# Swapping side chains on a nanobody against HxsD

A serine on one strand of the target lay in the middle of the binding site, offering hydrogen bonds from both its hydroxyl and its backbone. The target was HxsD, a His-Xaa-Ser system protein from Xanthomonadales (the sequence may cover only one domain), and the binder was a nanobody of 118 residues.

Target sequence: MAPIRLSMDAGFFSAEVIARTAHRYTDHFFVELTSSDDVHVVTLTPKRDEVDSTSIEGRFRNDALDERLRERIRAETADLQVSLVQSALRQAMPTGPES

Starting nanobody: EVQLQASGGGLVQPGGSLRLSCAASGITVSSALMSWYRQAPGKQREVVATITKRGTPHYQDSVEGRFTISRDMAKNTVYLQMNSLKPEDTAVYFCNAQGYEPFPAEYWGQGTQVTVSS

Computed backbone of the complex, before any changes:
């Protein structure tokens, strides 16, 4: 089976996003990631001839978009989560020894 | 509306040269990742050359040294100069743009046929 090659914008997709996306495919594909400047090149090689590689290019791109959304949500909520824990700890820590 | 119009394909003998053009409208070629893909009969589409937003070219190993991707900012056009063509380069060639502002989107041009045959 011929390898499937695609380019992903490194300014838009972080290396971690691409790596997380690629990990979804390691059961059936050998995955090679090559990064330079502002592009990631992903190569997916089926491990066996019977591996269905139809539509893999499109699925990989959609999965990368999903992983990027998950990354953005984690980043946008991280400071709030820390702030809520810190506020709860301040509320739960009295100034006396009864704590 | 983003449109990519690919042209420049044709029939050429082995060892010959062709220059493909991808004229873009609705998107600036320097604000997107611009690529040429090809699809041979019965095969999956594969990237052969990419030019990044900064203008850095990248090539598939099988075409490196023979193909050159470039762009003309004034004409808002991306080119693929194909030299030393081989029968295995026979495919439909597609221009691709990945733009992400304001929303992530991928755009494809119509294919242009390249046939390398004696």
């Amino acid at each position: 089976m011929a390898p499937i090659r695609l380019s992903m914008d490194a300014g838009f997709f972080s290396a971690e996003v691409i790596a997380r996306t690629a990990h979804r495919y390691t059961d059936h594909f050998f995955v090679e990631l090559t990064s330079s400047d502002d592009v990631h090149v992903v190569t997916l090689t089926p491990k066996r001839d019977e591996v269905d590689s139809t539509s893999i290019e499109g699925r990989f791109r959609n999965d990368a978009l999903d992983e990027r959304l998950r990354e953005r949500i984690r980043a946008e909520t991280a400071d709030l989560q820390v702030s809520l824990v810190q506020s709860a700890l301040r509320q739960a820590m009295p100034t006396g020894p009864e704590s | 509306e983003v449109q990519l119009q690919a042209s420049g394909g044709g029939l050429v003998q082995p060892g010959g040269s062709l220059r493909l053009s991808c004229a873009a409208s609705g998107i600036t070629v320097s604000s997107a990742l611009m690529s040429w893909y090809r699809q041979a009969p019965g095969k999956q589409r594969e990237v052969v050359a990419t030019i990044t937003k900064r203008g850095t070219p990248h090539y598939q190993d099988s075409v490196e040294g023979r193909f050159t991707i470039s762009r003309d900012m004034a004409k808002n056009t991306v080119y693929l100069q194909m030299n030393s063509l081989k029968p295995e380069d026979t495919a439909v060639y597609f221009c691709n743009a990945q733009g992400y502002e304001p929303f992530p989107a991928e755009y494809w041009g119509q294919g242009t046929q390249v046939t390398v045959s004696s």

All structures here were computed, and every change in binding reflects how a structure prediction model rated the interface, with nothing measured. Residues are numbered sequentially along each chain, without an antibody numbering scheme.

At the start, the nanobody's framework lay along the target strand containing R5 and S7. CDR1 and CDR2 met the target around D9, D38 and V39, while CDR3 reached the loop residue F12 and the helix residues R61 and L65. A script chose the swaps, and each variant was built on and compared with the best design so far, called the working design.

## L33F, T56I and G99D

Together, L33F in CDR1, T56I in CDR2 and G99D in CDR3 increased predicted affinity greatly, and this variant became the working design.

F33 lay against the same target residues as the leucine had: S7, M8, D9 and V39. A broad, flat ring may have covered that stretch of strand more fully. I56 touched target D38, where the threonine had made no lasting contact, while neither G99 nor D99 engaged the target steadily. Elsewhere, binder Q44 gained contact with target A2 and P3, binder V47 reached S7, and binder T52 lost its hydrogen bond to D38. This variant alone could not apportion the credit among the swaps.

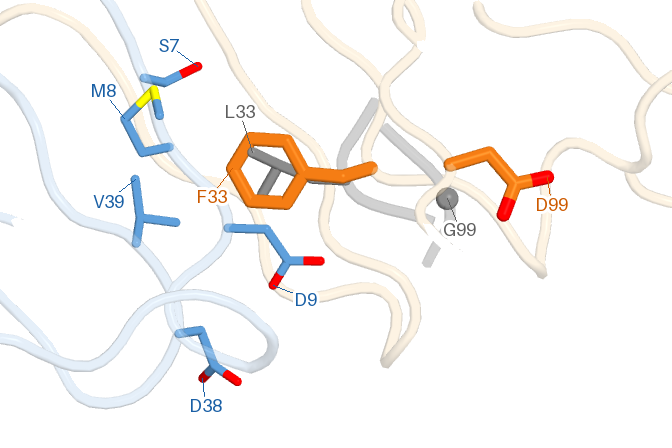
L33F and G99D are shown with target S7, M8, D9, D38 and V39, with old side chains in gray, new ones in orange and target residues in blue. In every panel, a dashed line is a polar contact in that particular model; the text counts only contacts that most of the models share.

## S35K

The CDR1 swap S35K was predicted to weaken binding sharply and was dropped.

The binder's serine had formed a hydrogen bond with target S7. Lysine bonded to the backbone of S7 and added a salt bridge to target E57, but the pose shifted. Despite some new CDR2 contacts, framework Y37 lost both its contact with target L6 and its hydrogen bond to the S7 backbone, and binder Q44 left A2. The long side chain probably could not fit without moving the nanobody, at a cost that a salt bridge did not repay.

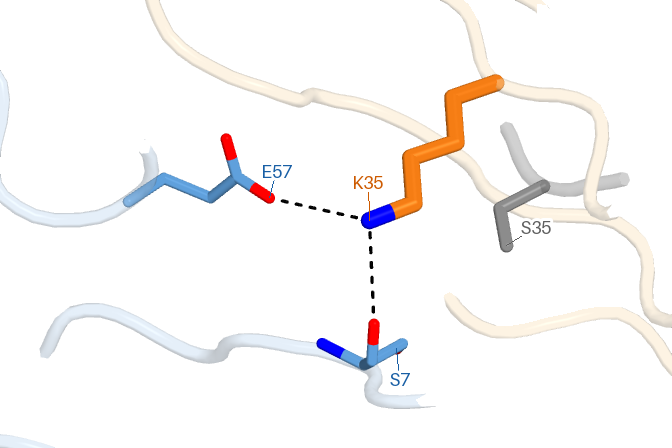
S35K is shown with target S7 and E57.

## F33N and K53R

With F33N in CDR1 and K53R in CDR2, the nanobody was far less likely to bind, by the model, and the working design stayed as it was.

The model could not place this variant reliably, so its new contacts were unknown. F33 had covered target S7, M8, D9 and V39, and K53 had formed a salt bridge with D9. Arginine preserved the positive charge, whereas asparagine replaced a large nonpolar ring with a small polar group. That made F33N the likelier culprit on chemical grounds, though the two were not separated.

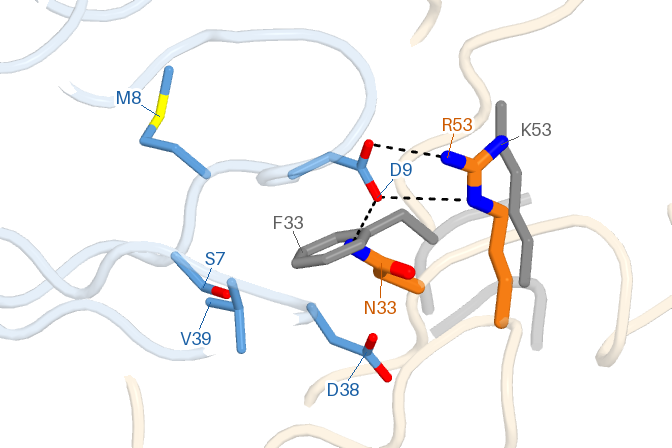
F33N and K53R are shown with target S7, M8, D9, D38 and V39.

## S31D

S31D, in CDR1, was predicted to be harmless but brought no gain, and it was not kept. Neither side chain made lasting contact with the target, so the added negative charge presumably had little to attract or repel.

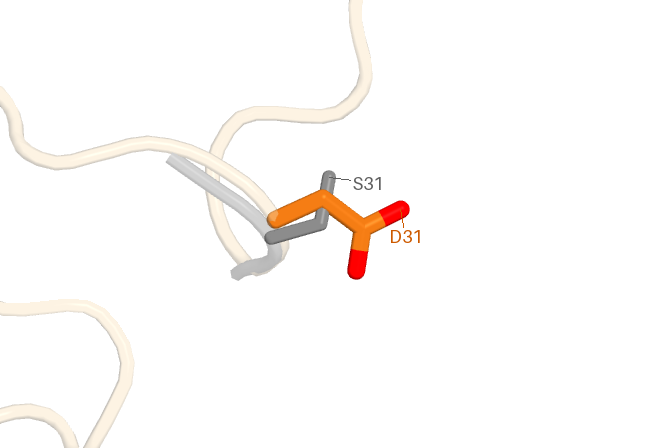
S31D is shown with no target residue near enough to draw.

## F33V, Q98Y and Y100L

Predicted affinity fell steeply when F33V in CDR1 was combined with Q98Y and Y100L in CDR3, and the variant was discarded.

No trustworthy pose emerged. All three original residues had been at the interface: F33 on its strand patch, Q98 hydrogen-bonded to the backbone of target S7, and Y100 against target D9, F12 and F13. Shrinking two aromatic side chains while enlarging a hydrogen-bonding one left several possible causes.

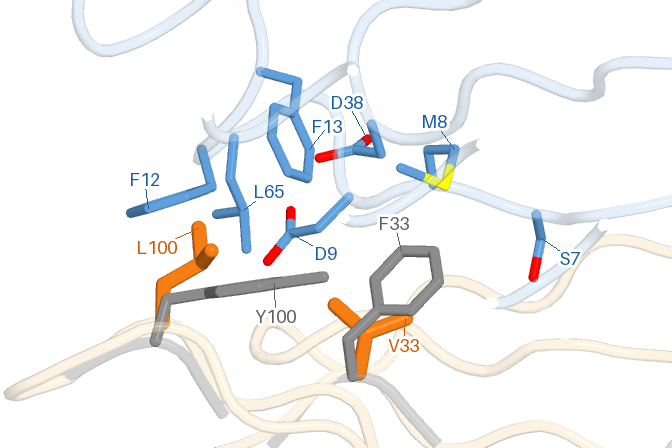
Y100L and F33V, laid onto the earlier design's pose, are shown with target S7, M8, D9, F12, F13, D38 and L65.

## Y100T

The CDR3 swap Y100T was predicted to strengthen binding, and it joined the working design.

Tyrosine had touched target D9, F12 and F13, while threonine touched only F12. The lost contacts did not explain the gain. Perhaps the bulky ring had fitted awkwardly beside this target loop, and a smaller residue let CDR3 settle more comfortably. Touching more of the target did not necessarily mean fitting it better.

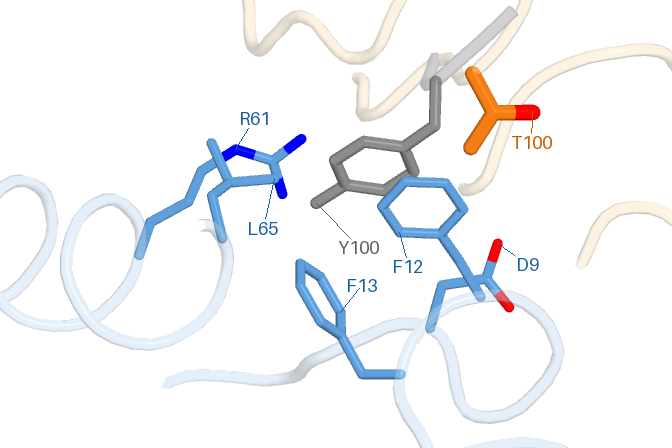
Y100T is shown with target D9, F12, F13, R61 and L65.

## F103I

F103I, also in CDR3, left predicted affinity about the same, and the working design retained its phenylalanine. Neither residue engaged the target steadily, which was consistent with one hydrophobic side chain standing in for another away from the interface.

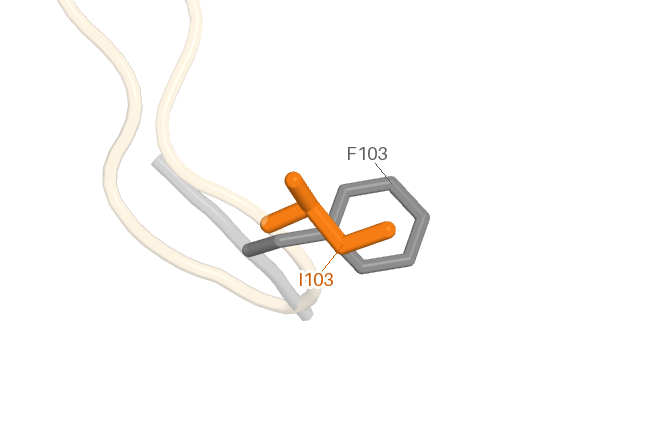
F103I is shown with no target residue close enough to appear.

## F33Y and P104V

Pairing F33Y in CDR1 with P104V in CDR3 was predicted to be very harmful, and neither swap was carried forward.

The model found no convincing placement for the variant. Tyrosine kept the ring that had rested on target S7, M8, D9 and V39, but added a hydroxyl that would need room and a polar partner. P104 had nestled against target F12 and L65, and valine, although also nonpolar, lacks proline's ability to restrain a loop. Either change could have been responsible.

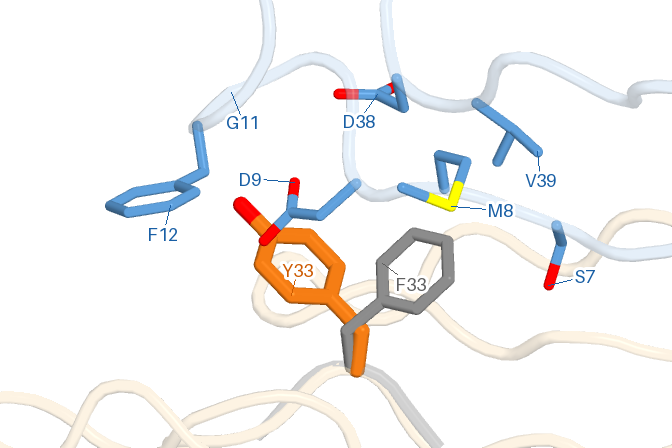
F33Y, laid onto the earlier design's pose, is shown with target S7, M8, D9, G11, F12, D38 and V39.

## E101Y

E101Y in CDR3 made the nanobody less likely to bind, by the model, and was set aside. Neither glutamate nor tyrosine had a steady target partner, so the contacts offered no explanation. An indirect effect on loop shape or overall charge was possible.

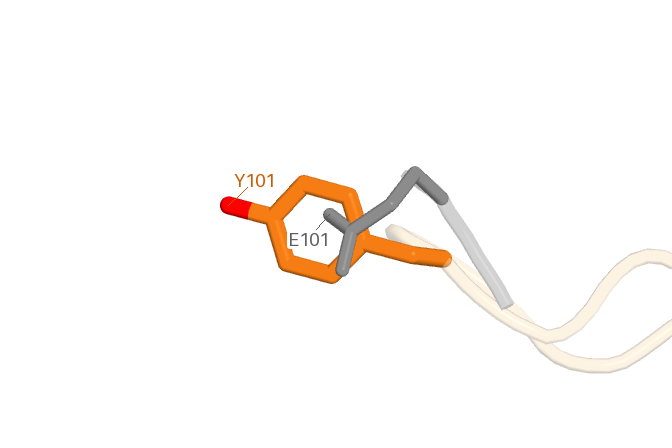
E101Y is shown with no target residue within drawing range.

## F33V

On its own, the CDR1 swap F33V caused a large decrease in predicted affinity, so F33 stayed.

The model could no longer settle on a pose. Valine is hydrophobic but short, and it probably could not span target S7, M8, D9 and V39 as the ring had. This swap might therefore have been enough to account for the earlier result with Q98Y and Y100L, whose own effects remained unknown.

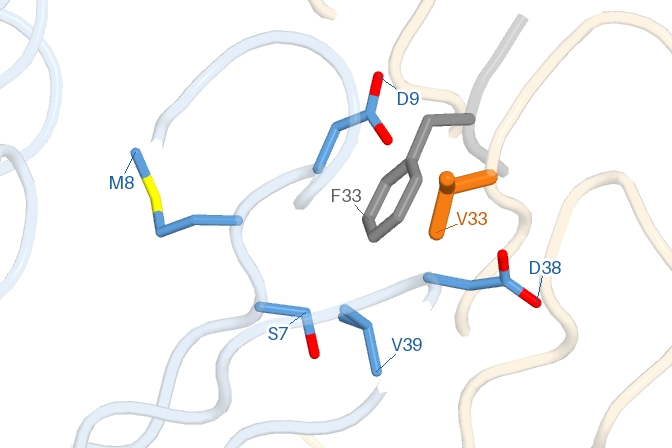
F33V is shown with target S7, M8, D9, D38 and V39.

## F33L

Restoring the starting leucine in CDR1 with F33L was predicted to weaken binding greatly, and the swap was not adopted.

In this setting leucine touched target D9 and V39 but missed S7 and M8. The framework changed too: binder R45 lost its backbone hydrogen bond with target R5, and Q44 lost A2 and P3. A salt bridge from R45 to target E57 and a contact from binder Q60 to R5 did not compensate. The ring seemed to help seat the whole nanobody along the strand, which suggested that L33F had supplied much of the first variant's gain.

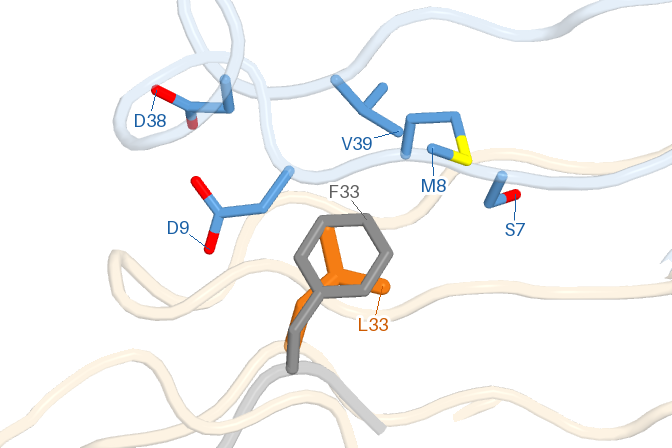
F33L is shown with target S7, M8, D9, D38 and V39.

## F33L, R54D and D99K

The model judged binding far less likely with F33L in CDR1, R54D in CDR2 and D99K in CDR3, and the working design was unchanged.

This variant had no dependable pose. Besides removing the ring, it reversed two charges. Binder R54 had formed a salt bridge with target D38, and binder D99 had only grazed target R61, so each reversal could have brought like charges together. Because F33L was already so costly alone, the harm from either reversal could not be established.

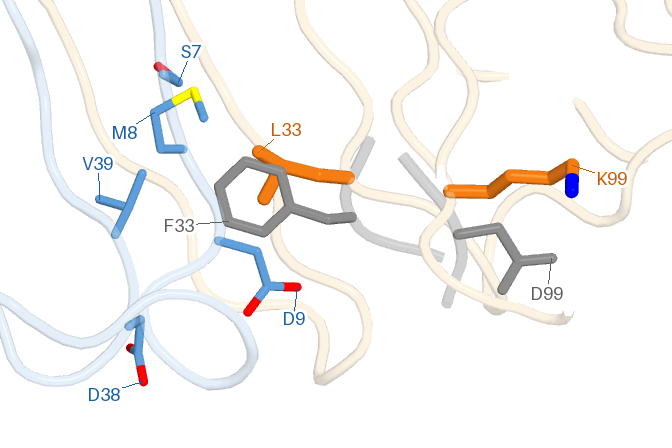
F33L and D99K are shown with target S7, M8, D9, D38 and V39.

## T52F

T52F in CDR2 was predicted to be severely harmful and went no further.

The compact threonine had sat against target D38, and with phenylalanine the model could not position the nanobody with confidence. A large nonpolar ring probably lacked room there, and it would have been a poor neighbour for a carboxylate.

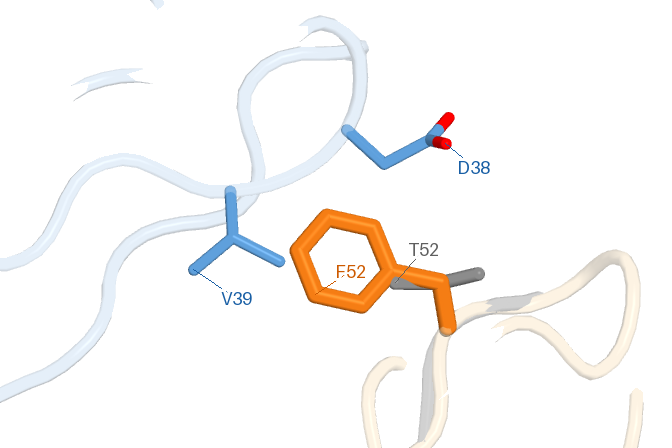
T52F, laid onto the earlier design's pose, is shown with target D38 and V39.

## R54Y, I56E and D99N

A large drop in predicted affinity followed R54Y and I56E in CDR2 together with D99N in CDR3, and all three were dropped.

Tyrosine at 54 gave up the salt bridge to target D38 and found no steady replacement. Glutamate at 56 put a negative charge near that same aspartate, which isoleucine had only brushed. N99 lost the aspartate's marginal contact with target R61. Trading attraction for repulsion around D38 was a plausible cause, though no swap was tested separately.

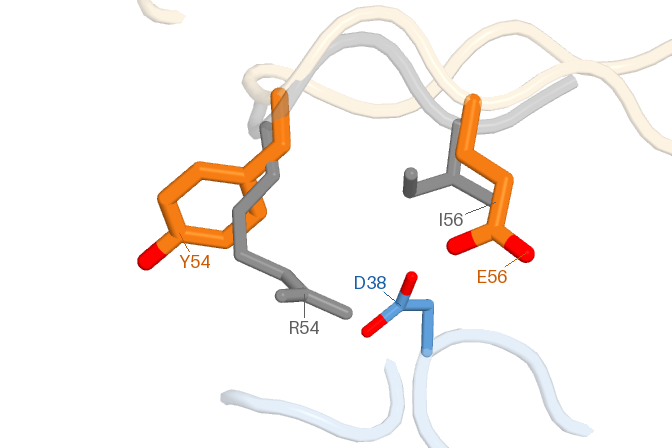
I56E and R54Y are shown with target D38.

## T100E and F103I

Predicted affinity increased with the CDR3 pair T100E and F103I, and both entered the working design.

E100 kept the threonine's contact with target F12 and added a salt bridge to R61, although binder Q98 lost its hydrogen bond to that arginine. Position 103 still had no lasting target contact. Since F103I alone had made little difference to the same design, T100E was the likely source of the gain. Glutamate could lay its methylene groups against the aromatic ring while its carboxylate reached the positive charge.

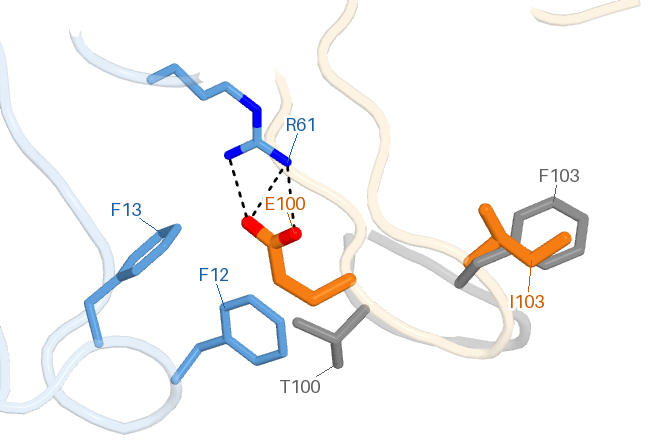
T100E and F103I are shown with target F12, F13 and R61.

## E100Y

E100Y, which returned the starting tyrosine to CDR3, was predicted to weaken binding substantially, so E100 remained.

Tyrosine touched target F12 and F13 but gave up the salt bridge to R61. Binder E106 gained a salt bridge to that arginine, yet K53 lost its own to target D9, and P104 lost contact with F12. As with Y100T, the comparison suggested that a bulky ring here interfered with neighbouring contacts.

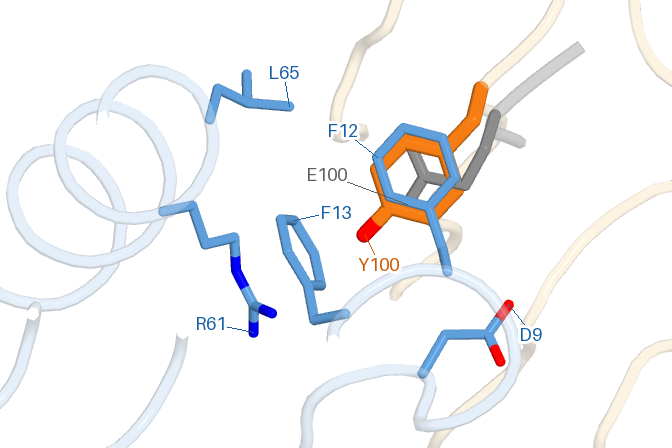
E100Y is shown with target D9, F12, F13, R61 and L65.

## The resulting design

The best design overall came from the T100E and F103I variant, and it differed from the start by L33F, T56I, G99D, Y100E and F103I. By the model, it was far more likely to bind than the starting nanobody, and its interface was predicted with confidence.

Final nanobody: EVQLQASGGGLVQPGGSLRLSCAASGITVSSAFMSWYRQAPGKQREVVATITKRGIPHYQDSVEGRFTISRDMAKNTVYLQMNSLKPEDTAVYFCNAQDEEPIPAEYWGQGTQVTVSS

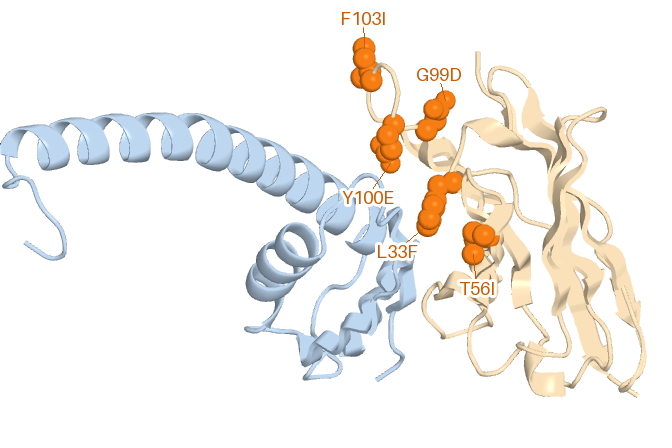
The whole final complex is shown with the target in pale blue, the binder in pale orange and the side chains that differ from the start as orange spheres.

## What this target wants from a binder

The predictions favored phenylalanine at binder position 33, covering target S7, M8, D9 and V39. Leucine and valine were much poorer, while asparagine and tyrosine appeared only in combinations that fared badly. At position 100, glutamate was favored, touching target F12 and pairing with R61; threonine appeared to come next, and tyrosine last.

The modelled interface also rested on the target strand. Binder R45 and V47 made backbone hydrogen bonds with R5, E46 paired with its charge, and S35, Y37, T50 and Q98 hydrogen-bonded to S7. Binder P104 lay against target F12 and L65. Most of these residues were never changed alone, so their support was mainly structural.

Beside the acidic D9 and D38, the predictions favored designs that kept positive side chains at binder positions 53 and 54 and no negative charge at 56, though that evidence came from combined swaps. They favored small residues at 35 and 52, where lysine and phenylalanine respectively were very costly, and glutamate over tyrosine at 101. Positions 31 and 103 tolerated the swaps tried. The main things to avoid were losing the ring at 33 and adding bulk at 35, 52 or 100, even when the larger side chain offered a new contact.